# A nanobody against a SiaC family domain

The surface covered by this nanobody ran across several β-strands of the target and onto the neighbouring helices and loops, mixing hydrophobic side chains with polar and acidic ones. The target was a SiaC family regulatory phosphoprotein domain-containing protein from Bacteroidota, possibly just one domain of it.

Target: MDSLIIEPTEFTPRINFDPENNLFEISGFSRPENVIGFYRPVLKWLDEFSDNVLSKNIDYNKNLLTVNLRMTYFNSASSKFILDILLEFMKYHSRGNEVLINWYYEEGDDEIQESGEEISDMLGYPFNFIPYQT

Starting nanobody: ELQLVESGGGLVQAGGSLTVSCAASGDMSNVRSMGWSRQAPGKERELVAEIFRDGQTYYADTVKGRFTISRDNAKNTLYLQMNSLKPEDTAMYYCAAFRIVGLTEAERHWGQGTQVTVSG

Predicted structure:
Amino acid sequence: MDSLIIEPTEFTPRINFDPENNLFEISGFSRPENVIGFYRPVLKWLDEFSDNVLSKNIDYNKNLLTVNLRMTYFNSASSKFILDILLEFMKYHSRGNEVLINWYYEEGDDEIQESGEEISDMLGYPFNFIPYQT
Amino acid sequence: ELQLVESGGGLVQAGGSLTVSCAASGDMSNVRSMGWSRQAPGKERELVAEIFRDGQTYYADTVKGRFTISRDNAKNTLYLQMNSLKPEDTAMYYCAAFRIVGLTEAERHWGQGTQVTVSG
């Protein structure tokens, strides 16, 4: 299955989903003019990944899925889709995959950190919160 | 090195109860979660239950409401209480620990397994 790679724009984040290494990254700024049009292909890709890769070949020693959230800003419409993306990973976890969610935030950026904590609480799933300094 | 040793498996009749244990020894630093997986003959290994450092738990739908995962931090011991057992629960039960060892790196450590057989 091919990687999903979307380069960022002024208003849309970078997407880099690598199914060979089970590494899934969303980074940058999210306030798309067409939020449904931007995120629906991402959700469709995850459905295909589940159906074509995860359901067929579970390696018990390498069933870790790593999700990196490196957001600097996202609006409430984007937040809904970020939640929907993470809900797909929660479905993967319930089916026997270990999922590590790394939520990066700049130290002092209370809004990004708090958003991650709220999403983690809504999912009932602990995130790995990683502070960084610039 | 982290080591996991399961015990408490055995033969039990359908509708019965059984507790399996997992004794952990060695370096428990950065263990994010511990859990139980099972593998029945001819089937793939499946996650049964998981408990996280903060006490949150997850259960497979097939065991939800019947199985309870718990942890005694003083003894470094993980438990799985299995109630209302069915023949379909017959499997080798494996303890696992999941450690974060870097920003994007993790390790999973497995025990040897303990057999649970449900008759009737």

All structures and effects described here were computed, and none was measured experimentally. Residues are numbered sequentially along each chain, not by an antibody scheme. Each design was made by mutating the template, meaning the best nanobody up to that point.

## Design 1: Q56R and R108W

Gln56 in CDR2 only grazed target Gly124, Tyr125 and Pro126, while Arg108 in CDR3 made a hydrogen bond to target Asn63 and a salt bridge to Glu98. With Q56R and R108W applied, predicted binding was reduced, and the template stayed. No reliable pose emerged to show which mutation was responsible.

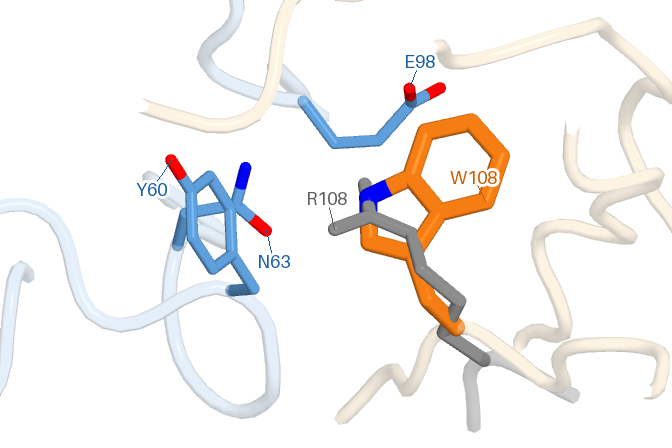
R108W laid onto the template's pose near target Tyr60, Asn63 and Glu98, with the old side chain gray, the new one orange and target residues blue. These views use one predicted model apiece and draw its polar contacts as dashes; only those that persist from model to model count as bonds in the text.

## Design 2: R108N

R108N alone replaced the arginine that reached target Asn63 and Glu98. The modelled interface was better, and this became the template. Asn108 kept the hydrogen bond to Asn63 and lay against target Leu64. Elsewhere, binder Gln39 and Thr104 gained hydrogen bonds to target Tyr60 and Asn102, respectively. Both position 108 and binder Arg32 lost their salt bridges to Glu98, so the shorter side chain perhaps allowed a reseating that outweighed them.

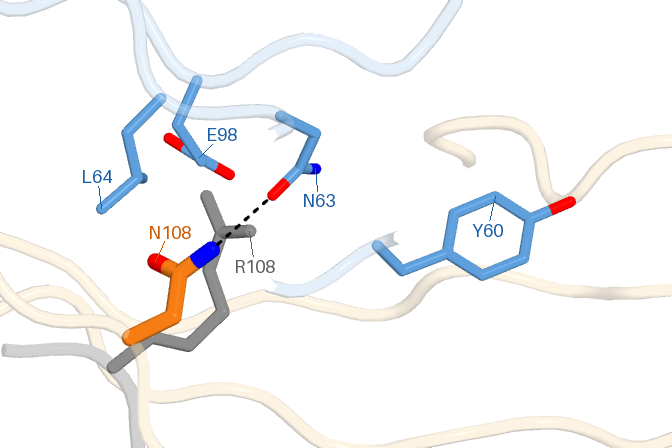
R108N with target Tyr60, Asn63, Leu64 and Glu98.

## Design 3: T104N

T104N changed a CDR3 threonine that rested on target Asn102 and Ile130 and made a backbone hydrogen bond to Asn102. Predicted binding deteriorated sharply, and the mutation was dropped. The pose was uncertain, but asparagine's larger, more polar side chain may have fitted poorly against these strands.

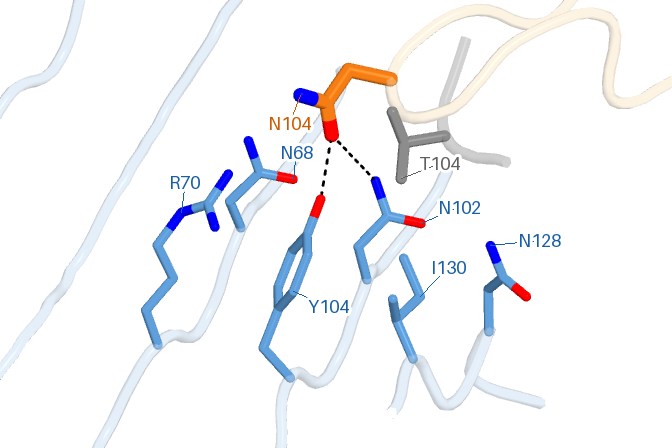
T104N among target residues including Asn102, Tyr104, Asn128 and Ile130.

## Design 4: Q56V and T104N

Q56V replaced a glutamine now lying against target Pro126, and T104N again altered the contact with target Asn102 and Ile130. With both applied, computed binding was greatly reduced, so neither was kept. There was no dependable pose, and since T104N alone had caused a large loss, little could be learned about valine.

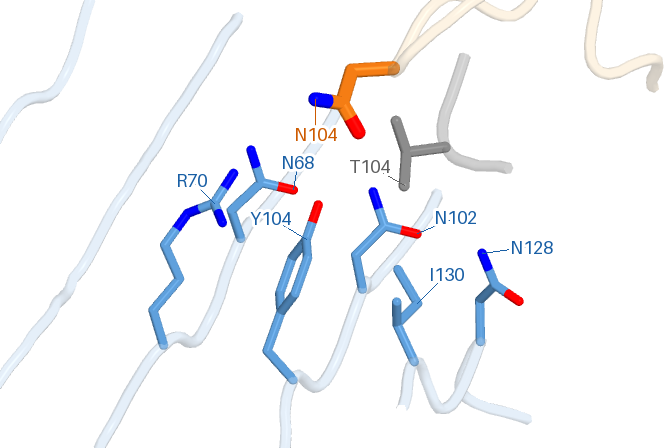
T104N laid onto the template's pose near target Asn102, Tyr104, Asn128 and Ile130.

## Design 5: E50K and I100S

E50K reversed the charge of a CDR2 glutamate that hydrogen-bonded to target His93 but sat near the similarly charged Glu98. I100S removed a CDR3 isoleucine resting on target Leu100. The predicted interface was worse, and the template stood. The nanobody could not be placed with confidence, but losing those contacts may have cost more than any relief of repulsion.

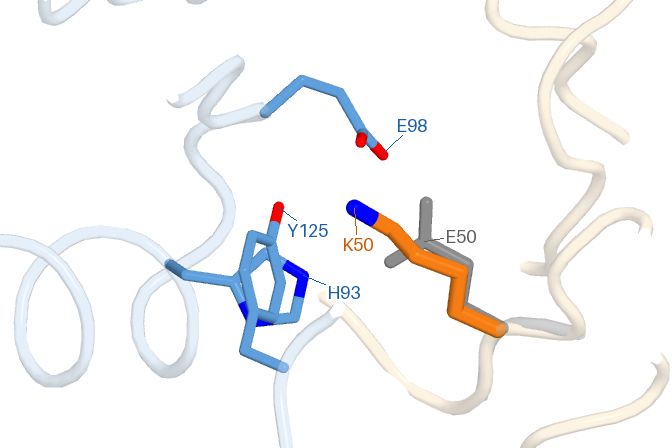
E50K laid onto the template's pose near target His93, Glu98 and Tyr125.

## Design 6: R32K and Q56S

R32K and Q56S both concerned target Pro126: Arg32 in CDR1 hydrogen-bonded to its backbone, and binder Gln56 leaned on it. Modelled binding deteriorated badly, and the pair was discarded. Lysine lacks arginine's spread of hydrogen-bond donors and serine lacks glutamine's reach, but without a trustworthy pose either explanation remained conjecture.

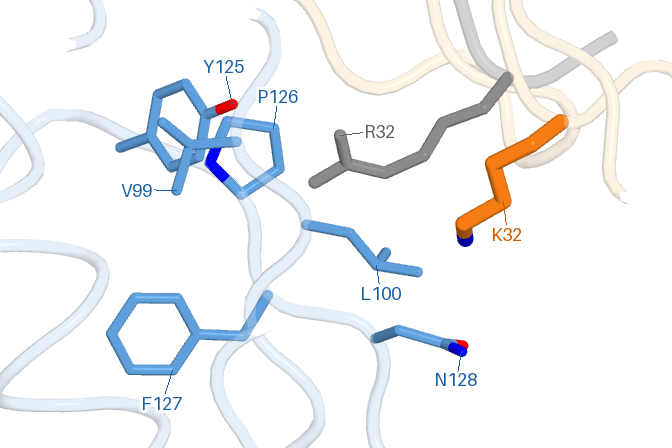
R32K near target Val99, Leu100 and the stretch from Tyr125 to Asn128.

## Design 7: Q56R

Q56R by itself put a longer, positive side chain where glutamine had touched target Pro126. With it applied, binding was predicted to be much reduced, and the template stayed. No credible pose was found, so the contacts offered no explanation.

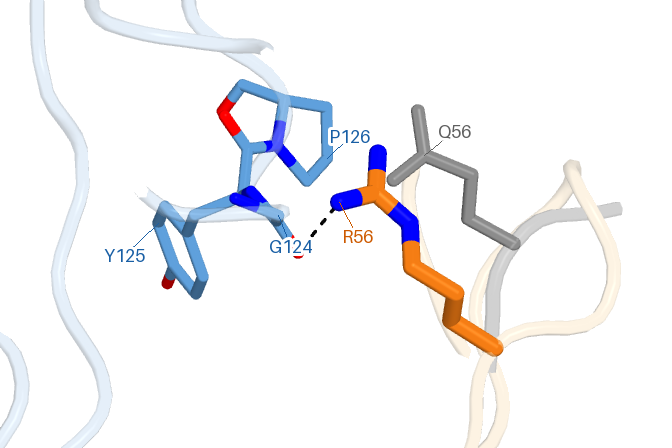
Q56R beside target Gly124, Tyr125 and Pro126.

## Design 8: Y58N and L103E

Y58N removed a CDR2 ring lying on target His93 and Ser94. L103E added charge at a CDR3 residue that made a backbone hydrogen bond to target Asn128. The computed interface was worse, and neither was retained. With the pose unresolved, the lost ring and the new carboxylate were both plausible causes.

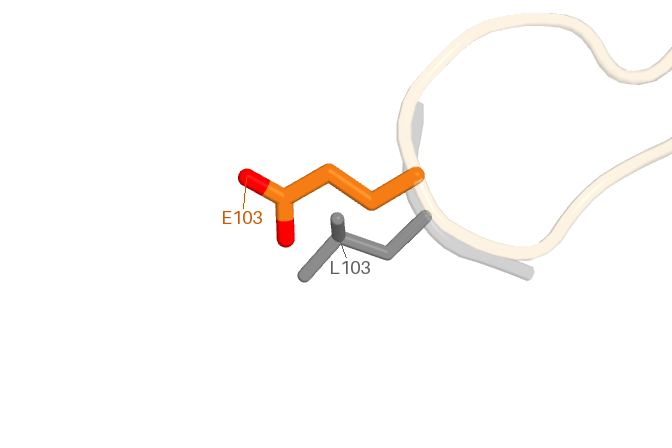
L103E, with no target residue close enough to be drawn.

## Design 9: F98A

F98A cut back a CDR3 phenylalanine that spanned target Leu64, Glu98 and Leu100. Predicted binding fell steeply, so Phe98 stayed. The variant had no well-defined pose, but a methyl group presumably could not cover the hydrophobic patch formed by the two leucines.

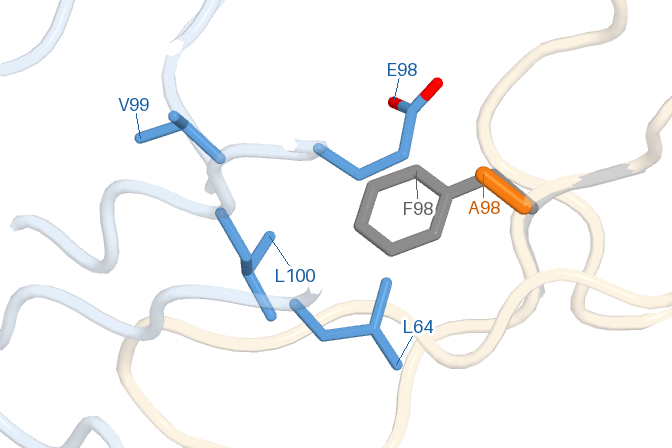
F98A laid onto the template's pose near target Leu64, Glu98, Val99 and Leu100.

## Design 10: E50H and Y58L

Binder Glu50 hydrogen-bonded to target His93, and binder Tyr58 covered that histidine and Ser94. With E50H and Y58L applied, expected binding was greatly reduced, and both were dropped. No convincing pose remained. Disturbing two partners of His93 may have loosened this side of the interface, though their shares could not be separated.

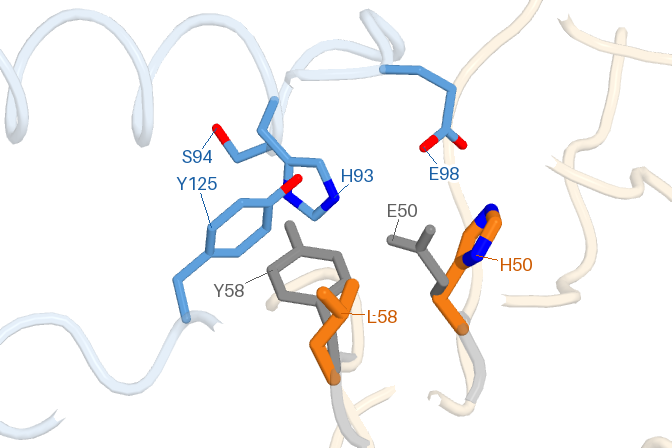
Y58L and E50H laid onto the template's pose near target His93, Ser94, Glu98 and Tyr125.

## Design 11: Y58W and L103G

Y58W enlarged the ring on target His93 and Ser94, while L103G removed the side chain of the residue bonded to target Asn128. The modelled interface was better, and this became the template.

Trp58 touched the same two residues, and Gly103 kept the backbone hydrogen bond. Binder Arg32 regained its salt bridge to target Glu98 and moved its hydrogen bond from the backbone of Pro126 to that of Val99, while binder Gln39 let go of target Tyr60. A broader ring, a more flexible CDR3 or both might have helped.

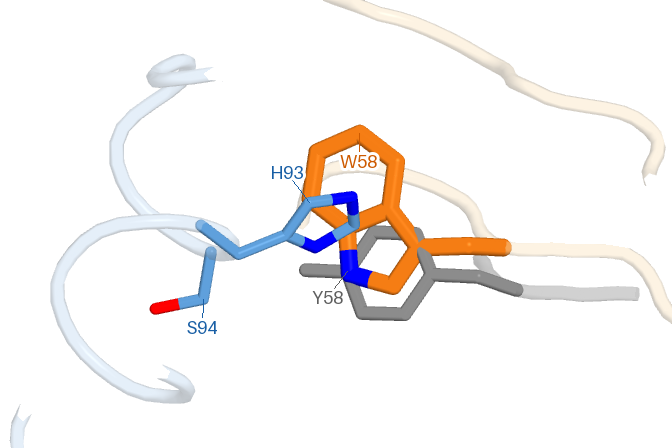
Y58W with target His93 and Ser94.

## Design 12: W58Q and N108F

W58Q exchanged the ring on target His93 and Ser94 for an amide, and N108F did the reverse beside target Leu64. Predicted binding held about steady, and the template was unchanged. Gln58 contacted target His93 and Tyr125 and hydrogen-bonded to the backbone of Gly124, while Phe108 covered target Leu64 and Glu98. Both mutations may have been neutral, or one may have offset the other.

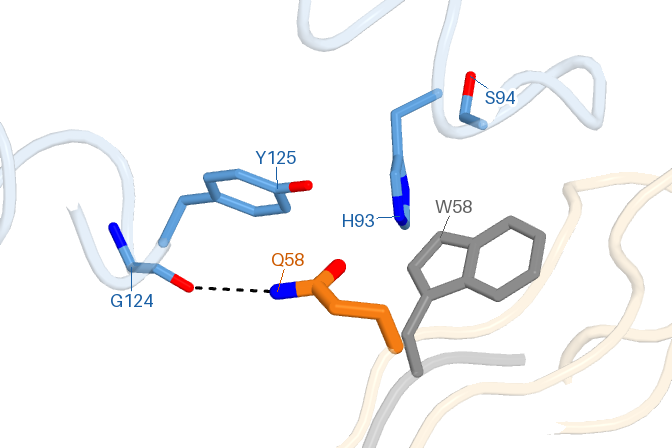
W58Q with target His93, Ser94, Gly124 and Tyr125.

## Design 13: I100S

Binder Ile100 now nestled against target Leu100 and Asn128. With I100S applied alone, computed binding was much reduced, and isoleucine was kept. Although the pose was unreliable, a small hydroxyl side chain was probably a poor partner for the target's leucine.

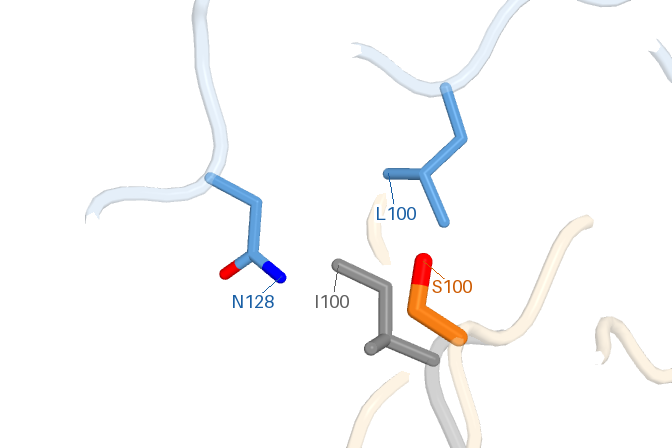
I100S laid onto the template's pose near target Leu100 and Asn128.

## Design 14: R32I and W58L

R32I removed the arginine that engaged target Glu98 and the Val99 backbone, and W58L removed the ring on target His93 and Ser94. The predicted interface was far worse, with no clear pose, and the template stood. Isoleucine could make neither of arginine's polar contacts, a likely cost, but leucine at 58 may also have contributed.

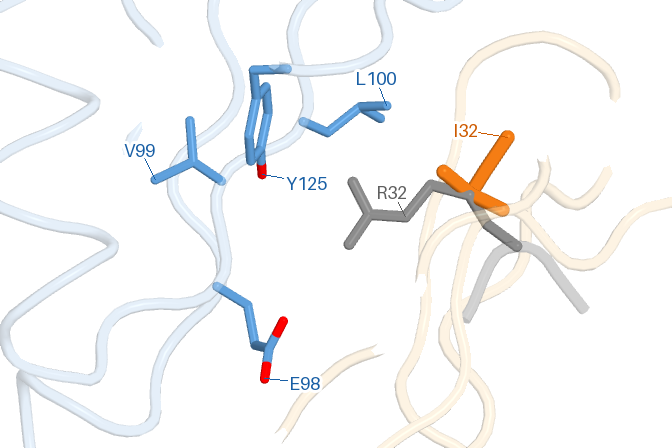
R32I with target Glu98, Val99, Leu100 and Tyr125.

## Design 15: Q56R and N108S

Q56R replaced a glutamine that now just brushed target Gly124 and Pro126, and N108S shortened the residue on target Leu64. Modelled binding improved, and both were carried forward.

Arg56 formed a salt bridge with target Asp121 and lay along Pro126. Ser108 made only glancing contact with target Asn61 and Leu64, and binder Arg32 settled onto target Leu100. The new salt bridge was a plausible reason, yet Q56R alone had fared far worse in design 7. Arginine may have needed Ser108, or the intervening Trp58 and Gly103, to be accommodated.

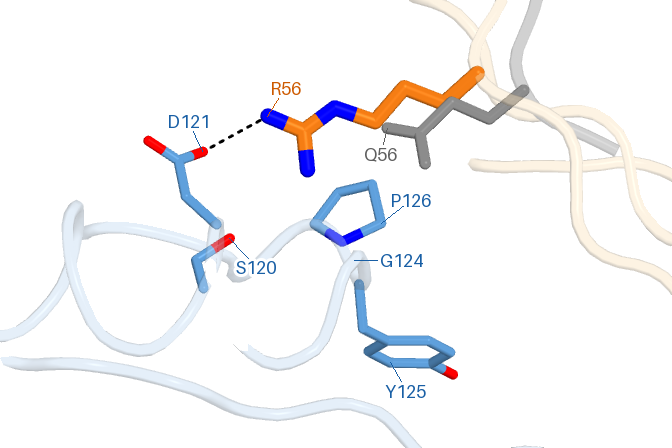
Q56R with target Ser120, Asp121, Gly124, Tyr125 and Pro126.

## Design 16: T104L

Binder Thr104 still made its backbone hydrogen bond to target Asn102 and touched Ile130. With T104L applied, predicted binding was greatly reduced, and the template stayed. No secure pose emerged, but since hydrophobic leucine and polar asparagine had both done badly, size seemed a likelier problem than polarity.

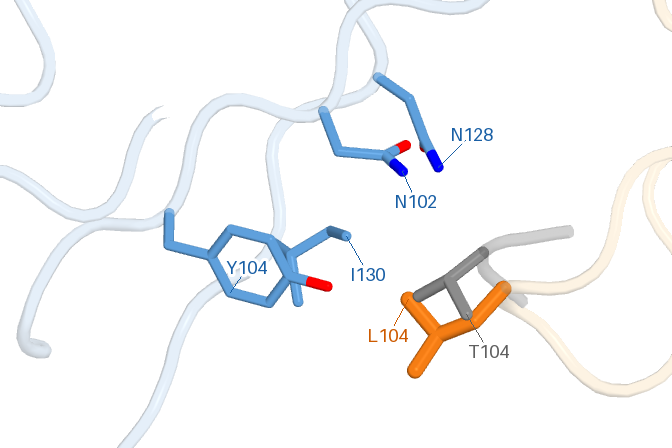
T104L with target Asn102, Tyr104, Asn128 and Ile130.

## Design 17: T104S

T104S took a methyl group from the same threonine beside target Asn102 and Ile130. The computed interface was better than the template's, and the mutation was kept. Ser104 retained the backbone hydrogen bond but gave up the contact with Ile130. A smaller residue presumably let the loop lie more comfortably against the strand.

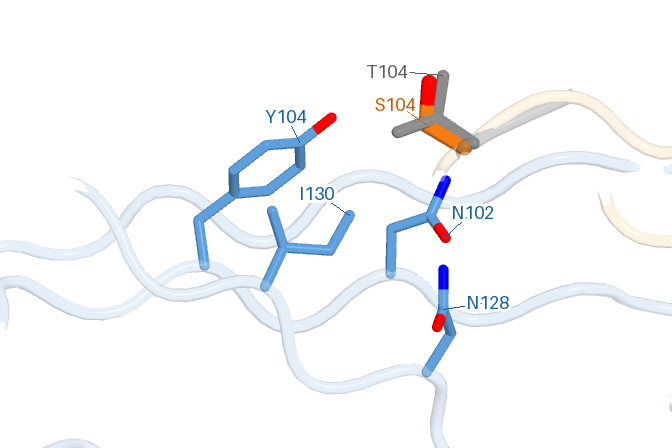
T104S with target Asn102, Tyr104, Asn128 and Ile130.

## What this target wants from a binder

Design 17 was the best overall, carrying Q56R, Y58W, L103G, T104S and R108S. Its predicted binding was far better than that of the start, although confidence in the modelled interface was moderate.

Final nanobody: ELQLVESGGGLVQAGGSLTVSCAASGDMSNVRSMGWSRQAPGKERELVAEIFRDGRTWYADTVKGRFTISRDNAKNTLYLQMNSLKPEDTAMYYCAAFRIVGGSEAESHWGQGTQVTVSG

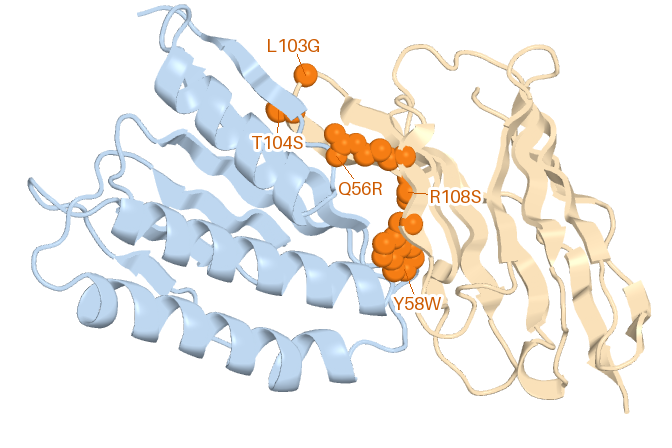
The final complex, with the target pale blue, the binder pale orange and side chains that differ from the start as orange spheres.

The predictions favored substantial hydrophobic side chains at binder positions 98 and 100, over the target strand bearing Glu98 and Leu100; F98A and I100S were each very costly. Further along CDR3 they favored backbone hydrogen bonds to target Asn128 and Asn102. Glycine sufficed at 103, and 104 did best with serine, then threonine, with the larger asparagine and leucine to be avoided. At 108, asparagine was preferred to arginine, and the best design had serine, though phenylalanine was tolerated in one pairing.

The evidence for binder positions 32, 50 and 58 came only from paired mutations. It favored keeping Arg32 opposite target Glu98, and Glu50 with a ring or possibly glutamine at 58 around target His93; designs with leucine or asparagine at 58 lost ground. Binder Leu47 and Phe52 added packing but were never varied. Finally, the predictions favored Arg56 opposite target Asp121 in only one setting, so that charge pair should be judged together with the rest of the interface.